# Designing a minibinder for an I36 peptidase inhibitor

The target is a peptidase inhibitor family I36 protein from Actinomycetes.

Target sequence: MEMIFMKHAIRKTLTSAAAVALLPLALPPGTANAAERSGDTARATRAAVDGLVAANPGAHITGVNTVQLANGVIATFAPNGGPCPWENLCIYDQPGTQGIQWNFYRCGFVNIGLSGWSDRIRSFINNQTSGTVAEFSNWNGRSWDVVGQSTAFEIQDPADPGIQTTDGLNPCLH

Starting binder sequence: MKLTKKQQRELIKAQFLYFIEQKGDPDYIIEEKKDYEEITYKDYVLELYKDKVKNYENGKLDWEYKLKD

Here is the predicted structure of the unmutated complex.
Amino acid sequence: MEMIFMKHAIRKTLTSAAAVALLPLALPPGTANAAERSGDTARATRAAVDGLVAANPGAHITGVNTVQLANGVIATFAPNGGPCPWENLCIYDQPGTQGIQWNFYRCGFVNIGLSGWSDRIRSFINNQTSGTVAEFSNWNGRSWDVVGQSTAFEIQDPADPGIQTTDGLNPCLH
Amino acid sequence: MKLTKKQQRELIKAQFLYFIEQKGDPDYIIEEKKDYEEITYKDYVLELYKDKVKNYENGKLDWEYKLKD
């Protein structure tokens, strides 16, 4: 008796720019709330990038939502959240990988506490190359205390209690 | 609120599809297998099980992630 294993294969081509609706731009057209949210999003983004620059000497803004740190880390702000891009460490201010998001690419220490992110991590995704270790540290008033580490690939929801106190992080120890 | 195992699988799937889109040639294949869903893009394979996820590159297991309760 010949057993036929049914394979359901679907070939899809991701060809539409409309599929990149990570922002509320996919909302129904013609609402005044859409225009108002756009303005609030722009203000929140400016405040976030200015805050990260102020917290990290030598950092500068390289895009509307992007900061380059002197050590080479590239930080990307997502005021409405979204997927965690490959090779990034992504932190979220709400559980469930929801809310305001920062994505960090490359290795180097980032001060997030002085940017307004002290005690704000609630979930994160370590979507870096397998085995990459992210390190999270709290400023105790005198030195940096390591409060947790994450080895890629990992989702933490909620983030470990110690990691929720993070003031500084390094996306990858190397 | 803690993510369920199903939500974790859906999140990992979305990350993988987003990765594919960044490559500029986003053709991929989804297959339903007996105990898992399989997504294939070139030399990358993502296997989504009830309780775990496996990620392969060039026929080798890159990582395995046990879904959390």
């Amino acid at each position: 008796m010949e057993m036929i294993f049914m394979k359901h294969a679907i070939r899809k081509t991701l060809t539409s720019a409309a599929a990149v609706a990570l922002l509320p731009l996919a909302l129904p057209p013609g609402t005044a709330n859409a225009a108002e949210r756009s303005g609030d999003t722009a203000r929140a983004t400016r405040a976030a990038v200015d805050g990260l620059v102020a917290a990290n000497p030598g950092a500068h803004i390289t895009g509307v939502n992007t900061v380059q740190l002197a050590n080479g880390v590239i930080a990307t702000f997502a005021p409405n959240g979204g997927p965690c891009p490959w090779e990034n460490l992504c932190i979220y201010d709400q559980p469930g990988t929801q809310g305001i998001q920062w994505n960090f690419y490359r290795c180097g220490f980032v001060n997030i506490g002085l940017s307004g992110w002290s005690d704000r991590i609630r979930s994160f995704i370590n979507n870096q190359t397998s085995g990459t270790v992210a390190e999270f540290s709290n400023w105790n008033g005198r030195s940096w205390d390591v409060v947790g580490q994450s080895t890629a690939f990992e989702i933490q929801d909620p983030a470990d209690p110690g990691i929720q106190t993070t003031d500084g992080l390094n996306p990858c120890l190397h | 609120m803690k993510l369920t195992k199903k939500q974790q699988r859906e999140l990992i799937k979305a990350q993988f599809l987003y990765f594919i889109e960044q490559k500029g040639d986003p053709d991929y294949i989804i297959e339903e297998k007996k105990d898992y869903e399989e997504i294939t893009y070139k030399d990358y394979v993502l296997e989504l099980y009830k309780d775990k996820v496996k990620n392969y590159e060039n026929g080798k297991l890159d990582w395995e992630y046990k879904l959390k309760d």

All structures and binding effects described here are computational predictions, not measurements.

## 1. P to D at position 26

Suppose this binder loop carries D in place of P26. Is the design predicted to become a poorer binder?

Prediction: Yes, a poorer one. P26 only grazes target K12, T13 and L14, and with D the complex cannot be modelled reliably. Proline may help by stiffening the loop. The starting design remains the running best.

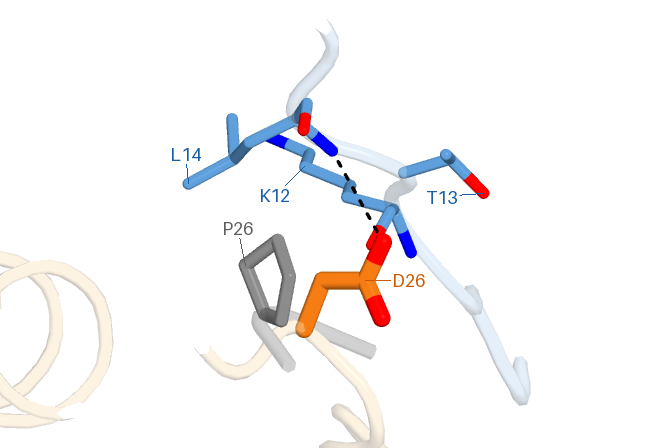
P to D at position 26 beside target K12, T13 and L14, with the old side chain gray, the new one orange and the target's residues blue. The close-ups each come from a single predicted structure, whose polar contacts are dashed; the description keeps to bonds found in a majority of the models.

## 2. L to N at position 3

Is predicted binding preserved with N replacing L3, in the binder's opening loop?

Prediction: No, it's reduced. L3 rests against target G96 and D157, and its backbone hydrogen-bonds to D157. The candidate finds no dependable placement and is dropped. Asparagine could form the same backbone bond, so the loss probably lies in the nonpolar side chain.

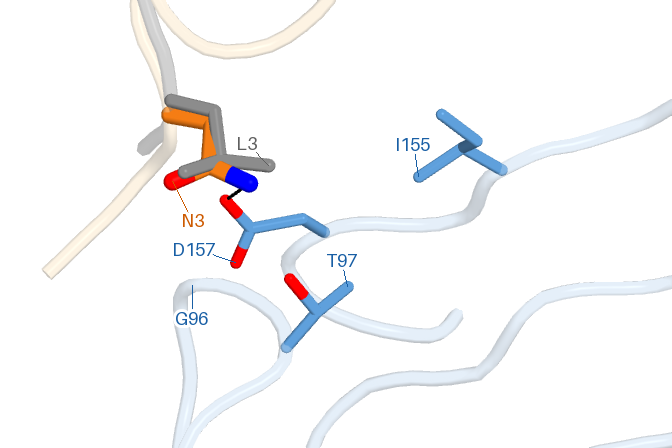
L to N at position 3, with target G96, T97, I155 and D157.

## 3. Q to L at position 8

Is modelled binding impaired by L replacing Q8 in the binder's first helix?

Prediction: Yes, impaired. Q8 has no consistent target contact in this design, yet leucine leaves the binding arrangement uncertain. The contacts do not explain why. Q8 stays.

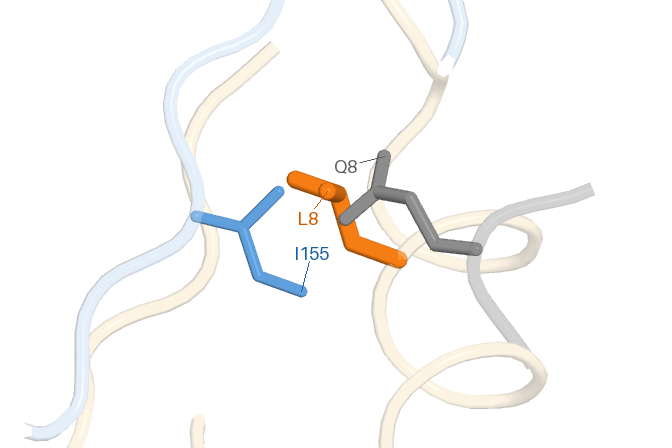
Q to L at position 8, with target I155.

## 4. Q to K at position 15

Does K in place of Q15, in the same helix, improve predicted recognition of the target?

Prediction: No, recognition worsens. Q15 lies against target P83 and I125, and the lysine candidate has no convincing bound position. A long, charged side chain plausibly suits this nonpolar patch poorly. The substitution is discarded.

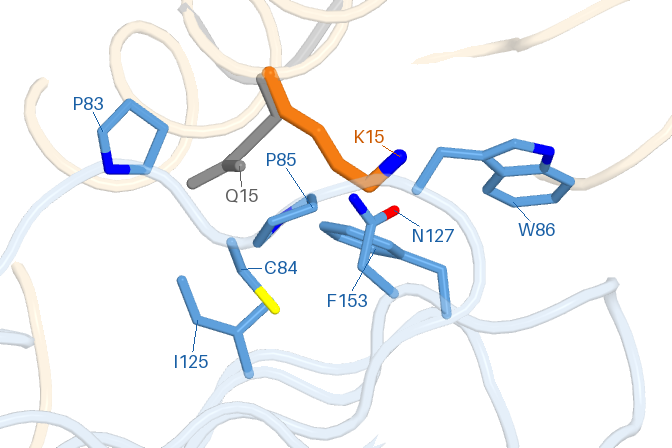
Q to K at position 15, laid onto the earlier pose, near target P83, W86 and I125.

## 5. Y to F at position 18

Is predicted binding worse or better with F replacing Y18 in the first helix?

Prediction: Much better. Y18 contacts target L22, P83 and P85. F18 keeps the prolines but leaves L22 as the binder repositions. Aromatic rings pair well with proline, but both residues have such a ring, so the gain may come from the new placement more than from losing the hydroxyl itself. This candidate becomes the running best.

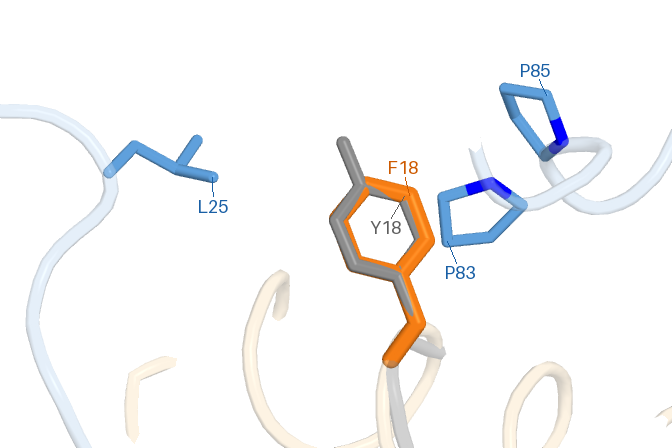
Y to F at position 18, with the old binder laid onto the new pose, near target L25, P83 and P85.

## 6. E to K at position 21

With K replacing E21 in the first helix, is the candidate expected to bind more weakly than the running best, or more strongly?

Prediction: Far more weakly, most likely. E21 holds no stable contact with the target, but reversing its charge leaves no trustworthy model of the complex. The effect may be indirect, perhaps through the binder's own charge interactions. E21 is kept.

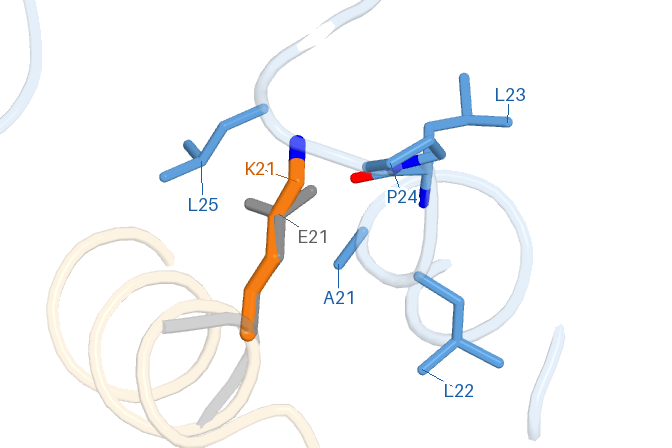
E to K at position 21, laid onto the earlier pose, near target A21 through L25.

## 7. I to V at position 30

Suppose V replaces I30 in the binder's first strand. Is the design predicted to become a poorer binder?

Prediction: No, about as good as before. I30 has no regular target partner. In a shifted pose, V30 touches target K12 and forms a backbone hydrogen bond with target I10. Binder P26 gains a backbone bond to target L14, which binder Y28 also contacts. These additions bring no clear advantage, and I30 stays.

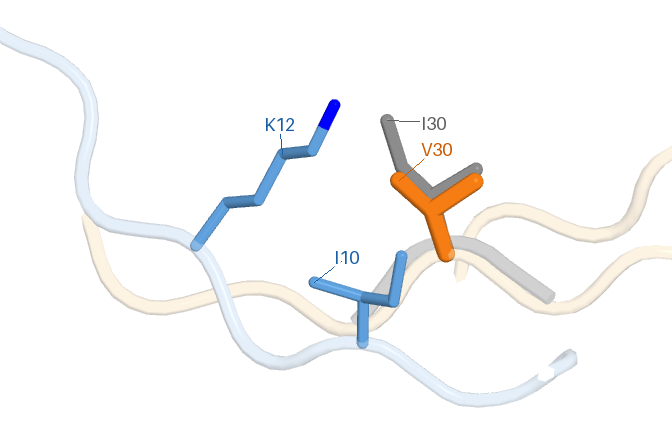
I to V at position 30, with the old binder laid onto the new pose, beside target I10 and K12.

## 8. E to P at position 21

Is predicted binding preserved with P replacing E21 in the first helix?

Prediction: No, it's greatly reduced. Again there is no direct contact to lose, and again the binder cannot be placed with confidence. Proline lacks a backbone NH and may distort the helix. Like lysine, it also removes a negative charge that could support the fold. The running best is unchanged.

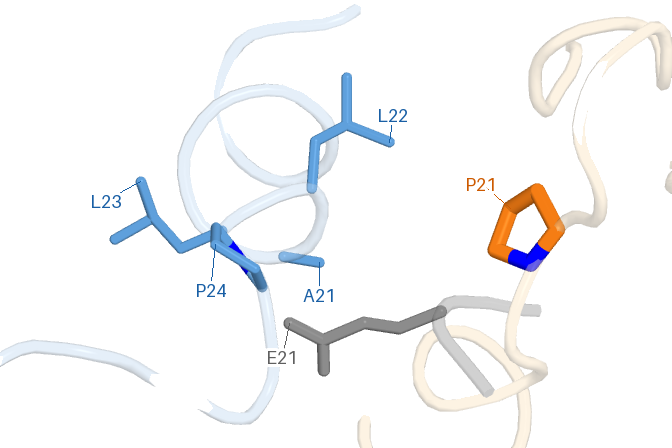
E to P at position 21, laid onto the earlier pose, near target A21 through P24.

## 9. Q to A at position 15

Is modelled binding impaired by A replacing Q15 in the first helix?

Prediction: Not at all; it's greatly enhanced. In the running best, Q15 presses against target P83, C84 and I125, whereas A15 just brushes P83, C84, W86 and N127. The binder shifts: its Q8 reaches target I155, and its L11 trades target I125 for G82 and P83. A small side chain seems to let the helix settle more favorably, which also fits the lysine result. This candidate, carrying F18 and A15, becomes the running best.

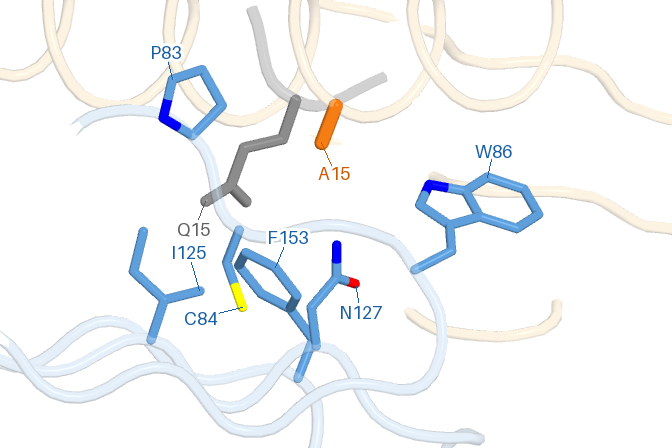
Q to A at position 15, among target P83, C84, W86, I125 and N127.

## 10. I to L at position 12

Does L in place of I12, in the first helix, improve predicted recognition of the target?

Prediction: No, recognition worsens sharply. I12 nestles against target F153 and I155, and its isomer yields no reliable complex. The two are similarly hydrophobic, so isoleucine's shape, branched close to the backbone, is probably what fits here. I12 is retained.

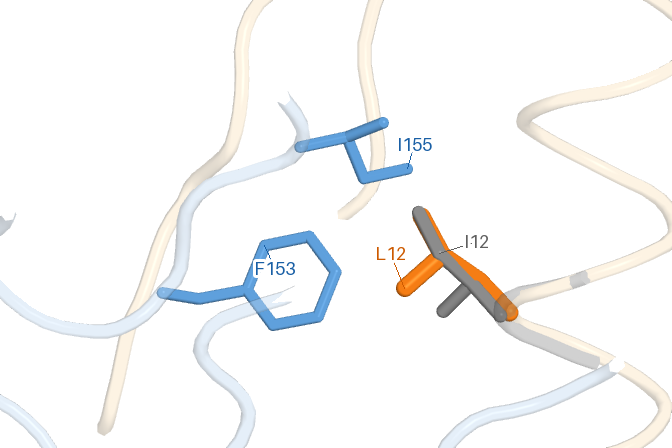
I to L at position 12, laid onto the earlier pose, beside target F153 and I155.

## 11. L to I at position 11

Is predicted binding worse or better with I replacing L11 in the first helix?

Prediction: Much worse. L11 spans target G82, P83 and T97. I11 keeps T97 and picks up I155, but gives up G82 and P83. Binder A14 also loses target P83, and binder Y65 loses its packing against target I155. Leucine's more distant branch appears better suited to reaching the P83 loop, so L11 stays.

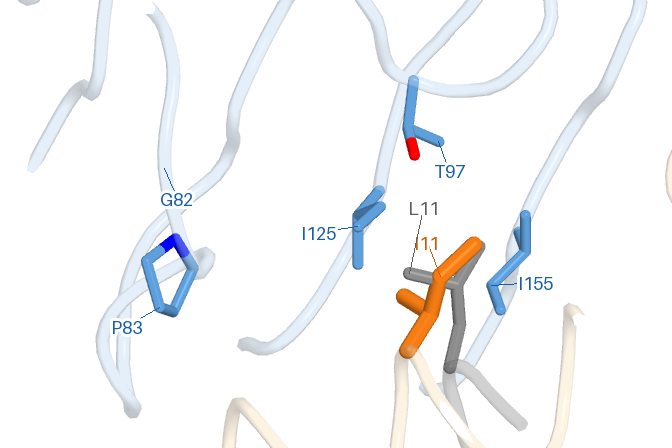
L to I at position 11, among target G82, P83, T97 and I155.

## 12. K to Y at position 33

With Y replacing K33 in a binder loop, is the candidate expected to bind more weakly than the running best, or more strongly?

Prediction: Probably neither; roughly equal. K33 sits near the like-charged target K7 in the starting design, but has no persistent contact in the running best. Y33 makes none either, so there seems to be little to gain or lose. The substitution is not carried forward.

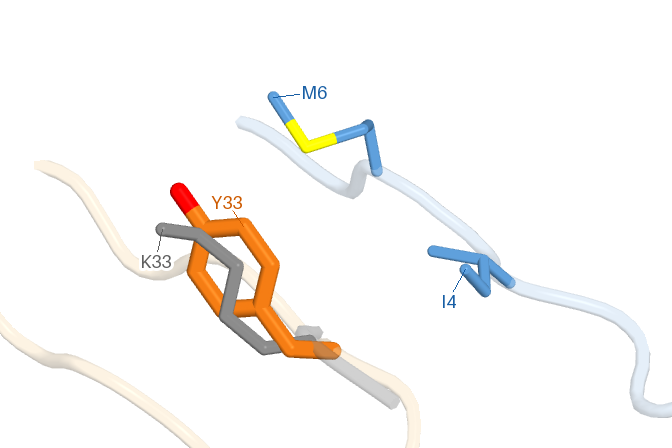
K to Y at position 33, with the old binder laid onto the new pose, near target I4 and M6.

## 13. A to L at position 15

Suppose L replaces A15 in the first helix. Is the design predicted to become a poorer binder?

Prediction: Yes, a poorer one. Where A15 skims the target, L15 leans firmly on target C84, I125 and F153, and binder F18 gains target C84. However, binder L11 moves from target G82 and P83 to I125 and I155, while binder Q8 loses I155. The contacts that arrive with alanine are undone, suggesting that bulk hurts here even when nonpolar. A15 stays.

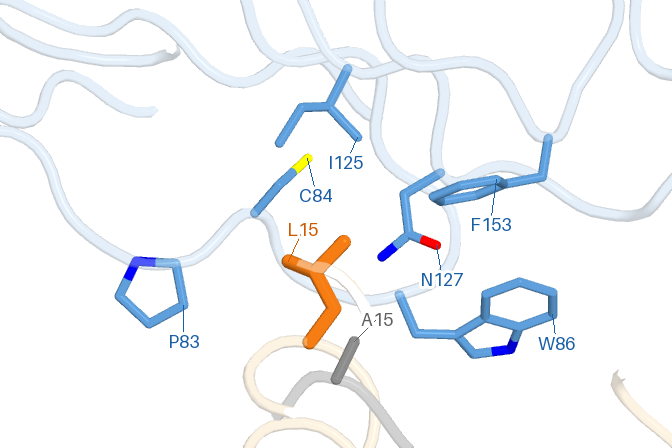
A to L at position 15, among target P83, C84, I125 and F153.

## 14. I to T at position 29

Is predicted binding preserved with T replacing I29 in the binder's first strand?

Prediction: Yes, essentially preserved. I29 makes only glancing contact with target F5 and M6, and T29 has no lasting partner. As the pose moves, binder L11 leaves target T97 and binder K68 loses its salt bridge to target E154, at no clear cost. Threonine keeps a strand-friendly branched shape, which may explain the tolerance. The running best keeps I29.

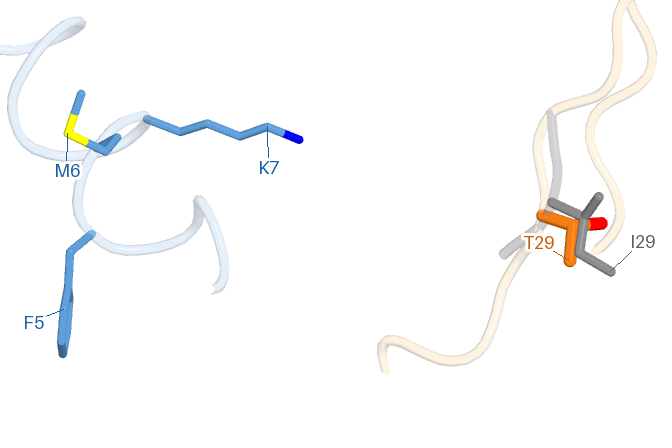
I to T at position 29, near target F5, M6 and K7.

## 15. F to Q at position 16

Is modelled binding impaired by Q replacing F16 in the first helix?

Prediction: Yes, severely. F16 sits against target W86, an aromatic pairing that polar Q16 does not reproduce. The binder shifts, its L11 losing target G82 and P83 and its A14 losing P83. The ring likely helps hold the whole helix in place, and it is kept.

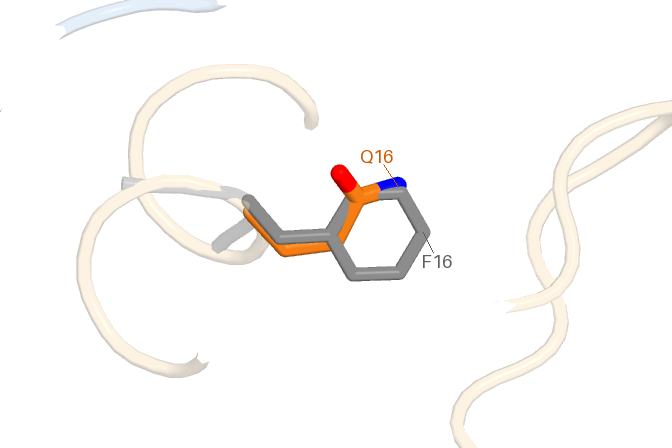
F to Q at position 16, with the old binder laid onto the new pose and no target residue close enough to draw.

## 16. Y to V at position 28

Does V in place of Y28, in the binder's first strand, improve predicted recognition of the target?

Prediction: No, recognition is far worse. Y28 lies against target I10, which the shorter valine apparently cannot reach. Binder L11 also loses target G82 and P83, so the large ring may steady the interface beyond its own site. Y28 stays.

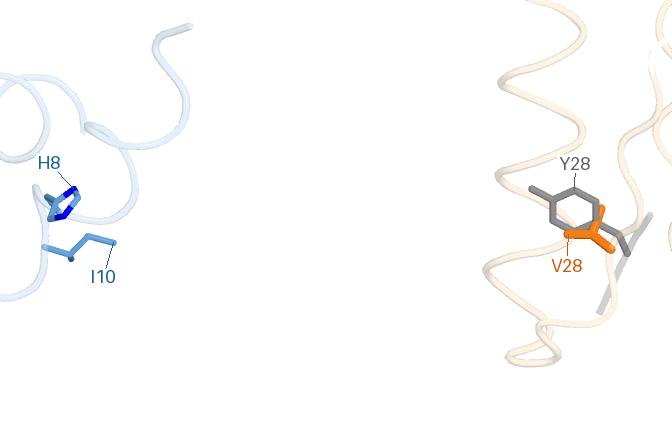
Y to V at position 28, near target H8 and I10.

## 17. F to Y at position 18

Is predicted binding worse or better with Y restored in place of F18 in the first helix?

Prediction: Neither; about unchanged. With A15 present, F18 no longer touches the target consistently. Y18 contacts target P85 in a shifted pose, without clear benefit. Phenylalanine's earlier advantage therefore seems to depend on context: it is large alongside Q15 and not evident alongside A15. The running best keeps F18.

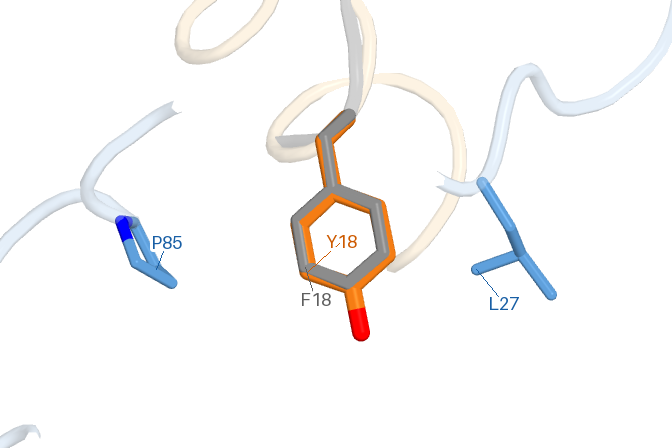
F to Y at position 18, with the old binder laid onto the new pose, near target L27 and P85.

## What this target wants from a binder

The best design overall is candidate 9, with Y to F at position 18 and Q to A at position 15. It is predicted to bind far better than the start, through a confidently modelled interface.

Final binder sequence: MKLTKKQQRELIKAAFLFFIEQKGDPDYIIEEKKDYEEITYKDYVLELYKDKVKNYENGKLDWEYKLKD

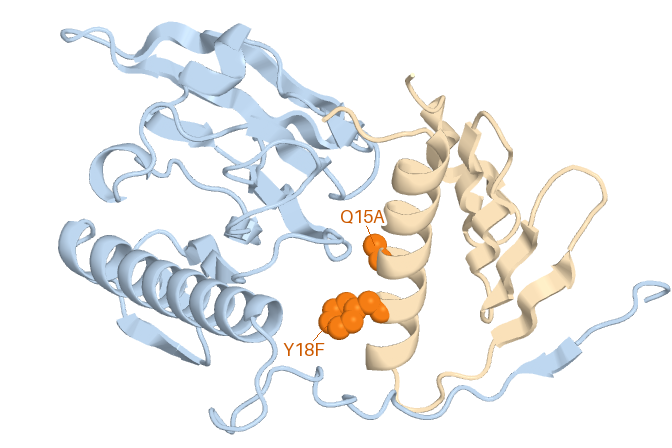
The final complex, with the target pale blue, the binder pale orange and the side chains that differ from the start as orange spheres.

The predictions favor a closely fitted, largely nonpolar face on the binder's first helix: leucine at 11 against target G82, P83 and T97, isoleucine at 12 against target F153 and I155, and phenylalanine at 16 against target W86. They favor tiny alanine at 15, while 18 then accepts F or Y. Outside the helix, they favor leucine at 3 against target G96 and D157, and tyrosine at 28 against target I10.

Other modelled contacts involve binder positions left unvaried. A14 meets target P83, and F19 and Y44 meet target W86. W63 and Y65 cover target F153, D62 hydrogen-bonds to target S130, Y65 and K68 hydrogen-bond to the backbone of target I155, and K68 forms a salt bridge with target E154.

Binder positions 29, 30 and 33 tolerate the substitutions tried, and P26, Q8 and E21 fare better than their replacements. The predictions argue against bulk or positive charge at 15, polar replacements at 3 and 16, a shorter side chain at 28, and treating leucine and isoleucine as interchangeable at 11 and 12.